An arginine juts from a loop of the target, an FHA domain-containing protein from Onchocercidae, offering both a positive charge to pair with and a long stem to lean on. The binder is an antibody Fv, numbered sequentially along each chain. All structures and outcomes here are computed, and none has been checked by experiment.

Target: MPVLAVLKGNDMDAYPVQQMNTAIGIDSSCDLNLRKIAPLCRAIAGRHAMLLFNKVTRRFELVLKHGNCFRVDGITYKNSDDSVKNILLCTCTGSSSVNYRHEIAYLHHGSIIDIGCARLIFASFF

Starting design: VH: QVQLVQSGAEVKKPGASVKVSCKASGYTFTDSIMHWVRQAPGQGLEWIGEFYVQSDAANYNEKFKSKATMTVDTSTNTAYMELSSLRSEDTAVYYCASEHDYDYFIGMEYWGQGTLVTVSS VL: DIQMTQSPSSLSASVGDRVTITCSASSSKVILYWYQQKPGKAPKLLIYDASKLQSGVPSRFSGSGSGTDYTFTISSLQPEDIATYYCQQLLGGVFTFGQGTKVEIK

Computed backbone of the complex, before any changes:
């Protein structure tokens, strides 16, 4: 399988994306398990998000699964507005963004992804 | 069937150390957070800390940071808590309790039977 | 500042009575839990995230509340419900228990 993209965080080896769908989270079944780079973080779901390669648009998309939110290039993406609850932090430093989306996040070379305390840099070869 | 089986009661003198074990079975140990909780006689519950088994990392209640050391052995599915410089006020029942790491704030679902540690001169 | 108050500290009620226990969280940004501890036994998780019933817990137990004010209710007290009940909050990575409420039968 060719390497389609790379995800790199602090204190981890670069993760080569060699598949169309990459599960991201802290469940041991995830393709990219973030527990090693965010060892005490409680803001990451087991299967938090999915990195998808869309063959039609030829773009990488980041989509929430069981996670409450993530941030891409300073923009917060949320699964839905849960209006009553104690809202989990999107990052360990707290959510202060007033810009949030319910949409799919499109990634480009150099995109910065924040999931809980984990920060990843996305590198594409397209 | 999930089980947490703790080591037996201990009697110690002030200044000694004790190591309590908690053997887990019936679930995937590496997908868990192991908590330690104590209860002095006639008193309420006190959270000591949590250990993220997958990341080999501990998060301590500040009150217990210099008192307790939590570790795990994934080859035997056993969690340990060592208490140092024991004093009479450390006399308590000590519980281990497991939480699923990926079940998003599910709480301390499974508990060991407790280990009485008695500190007396 | 992490402080919880749980009230009452004890109560006595008859079988079939509705029992209510309250817990004040130290912040509106907590996750709240309720535990039951029978004498000589380890605690048992009843309710997580304020209102979600743990698997296998009878439906007479319920929780409600948000922000800082939380309520635990036994809709019809049974003899096997004699226990001490604890609320617990998670705030900023720190778990804190309430002081407990001892429930007895009249």
């Amino acid at each position: 399988m060719p390497v389609l993209a790379v995800l790199k965080g602090n204190d981890m080896d670069a993760y080569p994306v060699q598949q169309m769908n990459t599960a991201i989270g802290i469940d041991s079944s995830c393709d990219l398990n973030l527990r090693k780079i965010a060892p005490l973080c409680r803001a990451i779901a087991g299967r938090h998000a999915m990195l998808l390669f869309n063959k039609v648009t030829r773009r990488f998309e980041l989509v929430l699964k069981h996670g409450n939110c993530f941030r891409v290039d300073g923009i917060t993406y949320k699964n839905s507005d849960d209006s009553v609850k104690n809202i989990l932090l999107c990052t360990c430093t707290g959510s202060s963004s007033v810009n949030y989306r319910h949409e799919i996040a499109y990634l480009h070379h150099g995109s910065i992804i924040d999931i809980g305390c984990a920060r990843l840099i996305f590198a594409s070869f397209f | 069937q999930v089980q947490l089986v703790q080591s037996g009661a201990e009697v110690k003198k002030p200044g000694a150390s004790v190591k309590v074990s908690c053997k887990a079975s019936g679930y995937t140990f590496t997908d868990s957070i192991m908590h330690w909780v104590r209860q002095a006689p006639g008193q309420g519950l006190e959270w000591i800390g949590e250990f993220y088994v997958q990341s080999d990392a501990a998060n301590y209640n500040e009150k217990f940071k210099s008192k307790a050391t939590m570790t795990v052995d994934t080859s035997t599915n056993t969690a340990y808590m060592e208490l140092s410089s024991l004093r009479s006020e450390d006399t308590a029942v000590y519980y281990c309790a497991s939480e699923h790491d990926y079940d998003y704030f599910i709480g301390m679902e499974y508990w060991g039977q407790g280990t009485l540690v008695t500190v007396s001169s | 500042d992490i402080q919880m108050t749980q009230s009452p500290s004890s109560l006595s009620a008859s079988v079939g009575d509705r029992v209510t226990i309250t817990c004040s969280a130290s912040s509106s940004k907590v996750i709240l839990y309720w535990y039951q501890q029978k004498p000589g036994k380890a605690p048992k998780l009843l309710i997580y995230d304020a209102s979600k019933l743990q698997s296998g817990v009878p439906s007479r137990f319920s929780g409600s509340g948000s922000g800082t004010d939380y309520t635990f209710t036994i809709s019809s007290l049974q003899p096997e419900d004699i226990a001490t009940y604890y609320c617990q909050q998670l705030l900023g990575g720190v778990f804190t228990f309430g002081q407990g409420t001892k429930v007895e039968i009249k």

That arginine is R42. At the start it forms salt bridges with heavy-chain E50 and E99, while the target's helical R35 pairs with heavy-chain D101. Each candidate adds substitutions to the running best and is compared with it.

## Aromatics in CDR-H3

Q: What do heavy-chain D101F and Y104W do, together with light-chain V30I?

A: Predicted affinity is far lower. D101F removes the charge that paired with target R35, Y104W enlarges a ring resting on target I44, A45 and N68, and V30 only grazed target N86. Lost charge or crowding could be responsible, but the complex is too uncertain to tell. The start remains the running best.

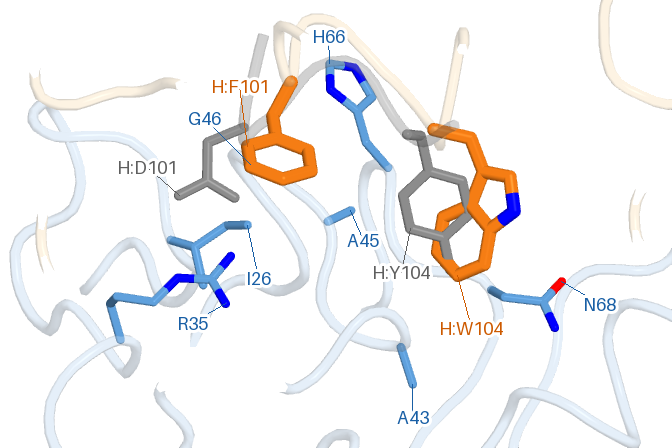
Heavy-chain D101F and Y104W near target R35, A45 and N68, with old side chains gray, new ones orange and target residues blue. Throughout, dashed lines are the polar contacts of just the one model drawn; some don't hold up in repeat predictions, and the text doesn't count them.

## CDR-H2 and CDR-L3

Q: How does heavy-chain A57I fare with light-chain F95R?

A: Computed binding goes down sharply, and both are dropped. A57 sat at the edge of target P39 and L40, and F95 lay against target R42. No reliable pose emerges, though placing one arginine beside another plausibly causes repulsion.

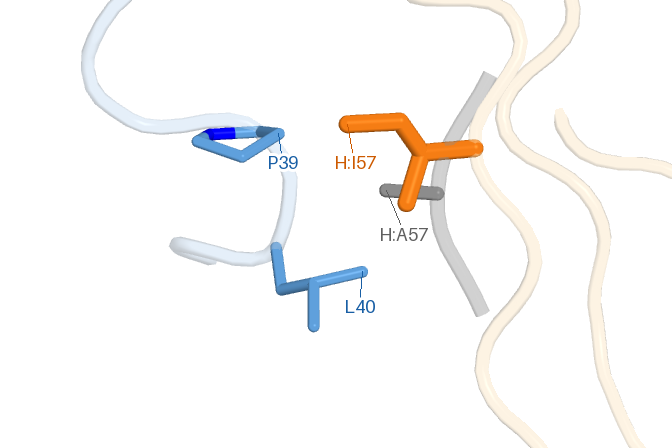
Heavy-chain A57I beside target P39 and L40.

## Smaller light-chain residues

Q: What about light-chain V30A and L90T?

A: Predicted affinity is about the same, so neither is kept. V30's faint touch on target N86 and L90's packing on target R42 both vanish, while heavy-chain Y104 gains a hydrogen bond to the target's I44 backbone. The lost contacts seem dispensable.

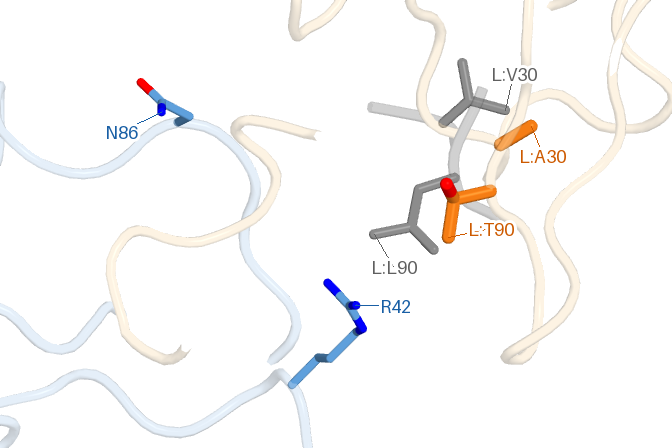
Light-chain V30A and L90T near target N86 and R42.

## Polar light-chain residues

Q: And light-chain K29D with G92N?

A: Computed binding hardly moves, and the running best stands. Neither position had a lasting contact. D29 now hydrogen-bonds through its backbone to target N86, to no evident benefit, and N92 still engages nothing.

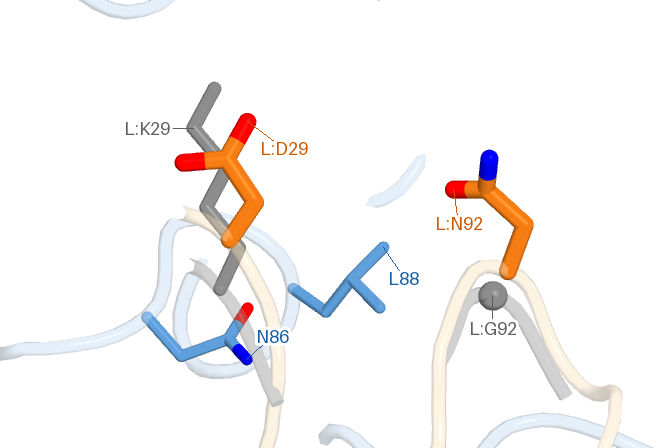
Light-chain K29D and G92N, with target N86 and L88.

## CDR-L1 and CDR-L3

Q: What follows from light-chain I31S and F95E?

A: Predicted affinity is lower, and the pair is discarded. I31 brushed target N86 and L88, and F95 supported target R42. Glutamate might seem a natural partner for that arginine, but both substitutions remove hydrophobic surface, and no dependable structure shows which matters.

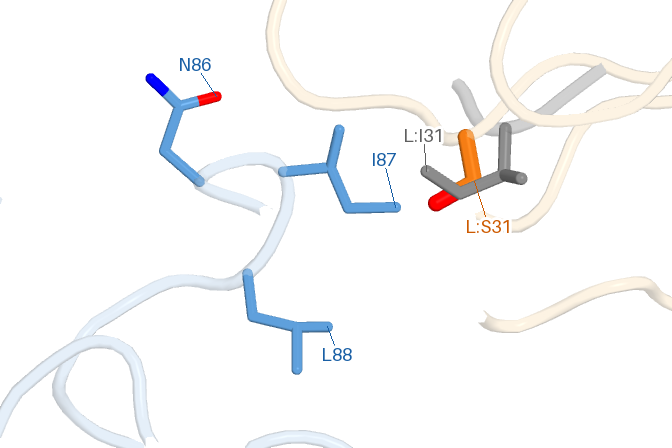
Light-chain I31S near target N86, I87 and L88.

## Two CDR-H3 rings

Q: What happens with heavy-chain Y102G and F105I?

A: Computed binding goes up by a wide margin, giving a new running best. Y102 lay against target I26, D27 and G46, whereas glycine only skims that area. F105 rested on target R42, whereas isoleucine just reaches target N86.

Elsewhere, heavy-chain D101 settles against target I26, heavy-chain A57 replaces N59 against target L40, and light-chain D49 forms a salt bridge with target K85. Shedding bulk may let the loop seat better, though neither substitution is tested alone.

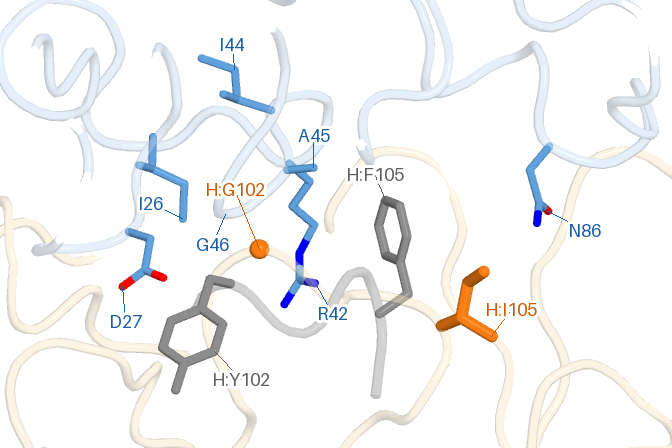
Heavy-chain Y102G and F105I among target I26, D27, R42, G46 and N86.

## A hydroxyl and two acids

Q: How do heavy-chain Y52F and I105D fare with light-chain Y48E?

A: Predicted affinity is higher, and all three carry forward. In CDR-H2, F52 gives up tyrosine's hydrogen bonds to target R42 and the L40 backbone, but packs against both residues and R35. D105 adds a salt bridge to target R42. The framework position 48, previously idle, takes over target K85 from light-chain D49.

Heavy-chain Y104 also gains hydrogen bonds with target N68 and K85, while light-chain K29 and L90 lose packing. Matching acids to this basic surface is a plausible reason for the gain.

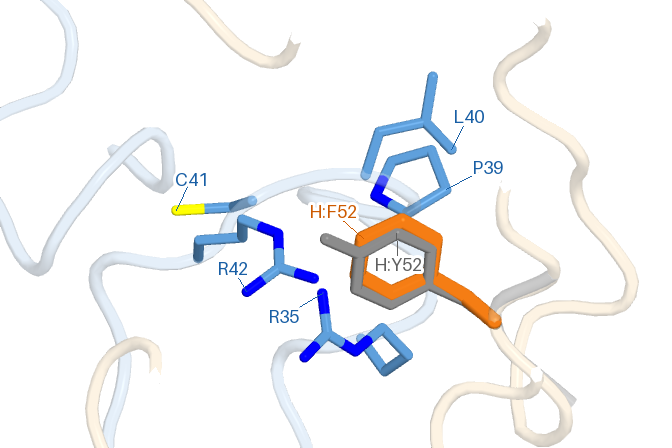
Heavy-chain Y52F beside target R35, L40 and R42.

## Heavy-chain 52 and 104

Q: What comes of heavy-chain F52Y with Y104G?

A: Computed binding goes down, so neither stays. Y52 recovers its hydrogen bonds, but G104 loses everything the tyrosine held, including packing on target A43, I44, A45, G67, N68 and L89 and a hydrogen bond to target H48. Emptying that patch is the likelier cause.

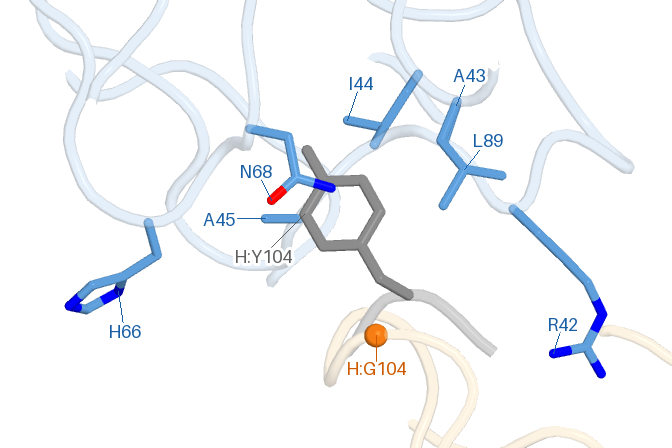
Heavy-chain Y104G near target A43, I44, A45, N68 and L89.

## Methionines and a histidine

Q: What about heavy-chain F52M and Q54H with light-chain L90M?

A: Predicted affinity is much lower, and the running best holds. F52 lay across target R35, L40 and R42, Q54 hydrogen-bonded to target N33 and the I26 backbone, and L90 scarcely met target R42. Flexible methionine and rigid histidine may fit the CDR-H2 positions poorly, but the new contacts cannot be trusted.

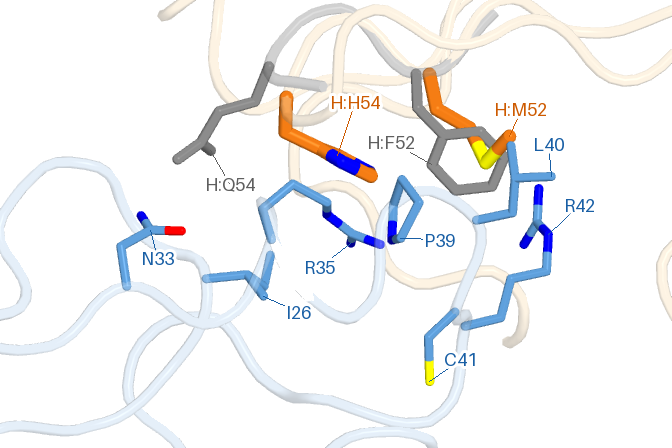
Heavy-chain F52M and Q54H, laid onto the earlier pose, near target I26, N33, R35 and L40.

## Larger heavy-chain residues

Q: How does heavy-chain H35W do alongside D101Y?

A: Computed binding goes down steeply, and both are set aside. In CDR-H1, tryptophan only grazes target R42, as histidine did. Y101 keeps its packing on target I26 but cannot form the salt bridge to target R35. Heavy-chain D105 also loses target R42, and heavy-chain Q54 loses target N33, suggesting a wider disturbance.

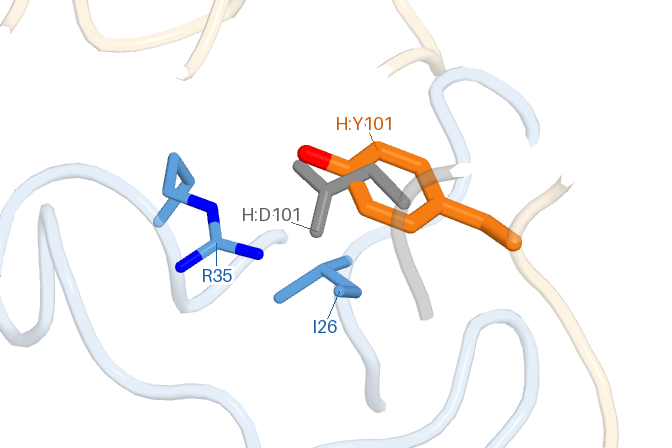
Heavy-chain D101Y beside target I26 and R35.

## Rings around the arginine

Q: What do heavy-chain E50W and light-chain F95Y bring?

A: Far lower predicted affinity, so neither is adopted. E50, in CDR-H2, paired with target R42, and F95 packed against it. The model cannot place this variant with confidence, but swapping an acid for bulky tryptophan looks more disruptive than adding a hydroxyl.

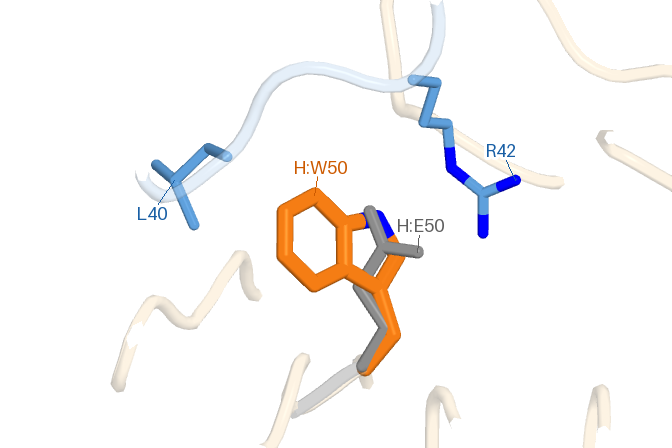
Heavy-chain E50W, laid onto the earlier pose, near target L40 and R42.

## Aspartates and a glutamine

Q: What happens with heavy-chain H35D and Q54D plus light-chain F95Q?

A: Computed binding goes down a long way, leaving the running best unchanged. D35 makes no lasting contact, and Q95 only brushes target R42. D54 gains a salt bridge to target R35 but loses glutamine's hydrogen bonds to target I26 and N33. Meanwhile heavy-chain D101 loses its own bridge to target R35, so the new acid may merely displace an existing partner.

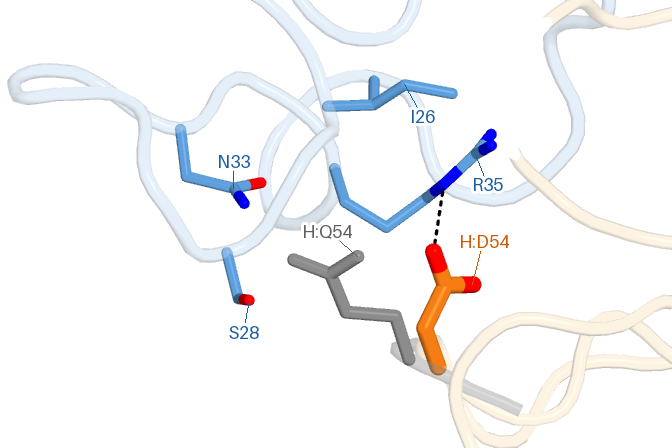
Heavy-chain Q54D among target I26, S28, N33 and R35.

## Nonpolar heavy-chain residues

Q: And heavy-chain S55L, G102A and Y104F?

A: Predicted affinity is far lower, and none is retained. S55, in CDR-H2, hydrogen-bonded to the target's P39 backbone, and G102 made a backbone-to-backbone bond with target G46. Two hydroxyls disappear and bulk arrives at two close contacts. With no credible pose, the cause stays open.

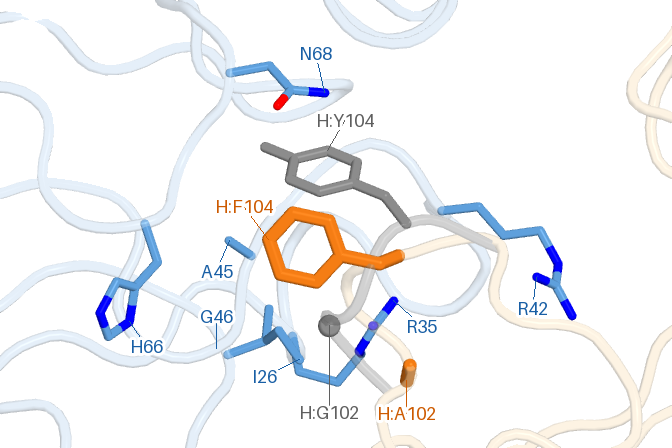
Heavy-chain Y104F and G102A, laid onto the earlier pose, near target A45, G46 and N68.

## A serine and a glutamine

Q: What does heavy-chain A58S do with light-chain G93Q?

A: Computed binding goes up, and this becomes the running best. S58 skims target L40 just as alanine did. In CDR-L3, G93 had no stable contact, but glutamine hydrogen-bonds to the target's L40 backbone and lies against target R42 and L89. Heavy-chain A57 also gains packing on target P39. Glutamine's reach probably helps, although it is not tested separately.

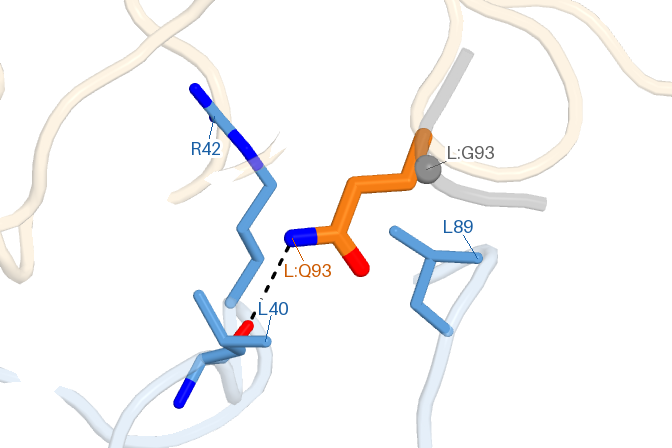
Light-chain G93Q among target L40, R42 and L89.

## Both CDR3 loops

Q: How do heavy-chain Y104L and D105N fare with light-chain G92R?

A: Predicted affinity is essentially unchanged, so the running best stays. L104 still covers target A43, I44 and A45 but loses tyrosine's wider contacts. N105 holds target R42 by a hydrogen bond instead of a salt bridge, R92 engages nothing, and light-chain E48 loses its bridge to target K85. The contacts do not explain why these losses cost so little.

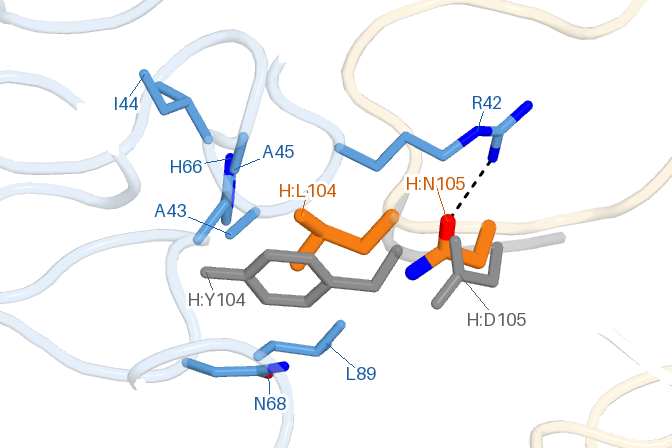
Heavy-chain Y104L and D105N near target R42, A43, I44 and A45.

## What this target wants

The best design overall carries heavy-chain Y52F, A58S, Y102G and F105D (by way of isoleucine), plus light-chain Y48E and G93Q. Its predicted affinity is far higher than the start's, and its modelled interface is confident.

Final design: VH: QVQLVQSGAEVKKPGASVKVSCKASGYTFTDSIMHWVRQAPGQGLEWIGEFFVQSDASNYNEKFKSKATMTVDTSTNTAYMELSSLRSEDTAVYYCASEHDGDYDIGMEYWGQGTLVTVSS VL: DIQMTQSPSSLSASVGDRVTITCSASSSKVILYWYQQKPGKAPKLLIEDASKLQSGVPSRFSGSGSGTDYTFTISSLQPEDIATYYCQQLLGQVFTFGQGTKVEIK

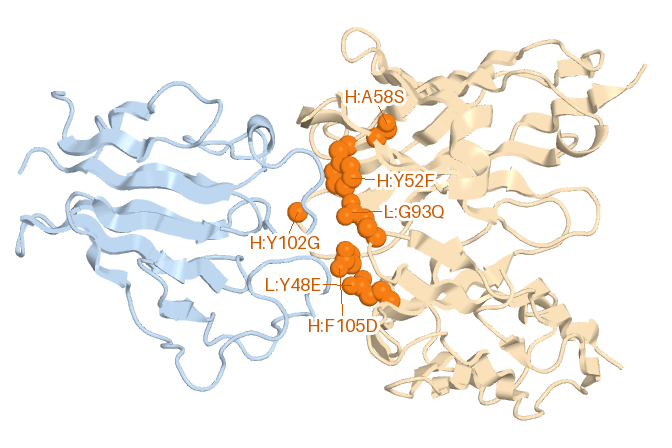
The final complex, with the target pale blue, the binder pale orange and side chains that differ from the start as orange spheres.

The predictions favor surrounding target R42 with acids at heavy-chain 50 and 99, an acid or amide at heavy-chain 105, and packing from heavy-chain F52 and light-chain F95 and Q93. Around target R35, they favor heavy-chain D101 for charge, with Q54 and S55 hydrogen-bonding nearby. Heavy-chain 102 does best as glycine, close to target G46, while heavy-chain 104 appears to need a side chain covering target A43 to A45, with tyrosine or leucine serving. Light-chain E48 suits target K85 but seems optional.

The predictions argue against aromatics in place of heavy-chain E50 or D101, glycine at heavy-chain 104, and replacing heavy-chain Q54 or light-chain F95. Since every candidate combines substitutions, these warnings are inferences about each position.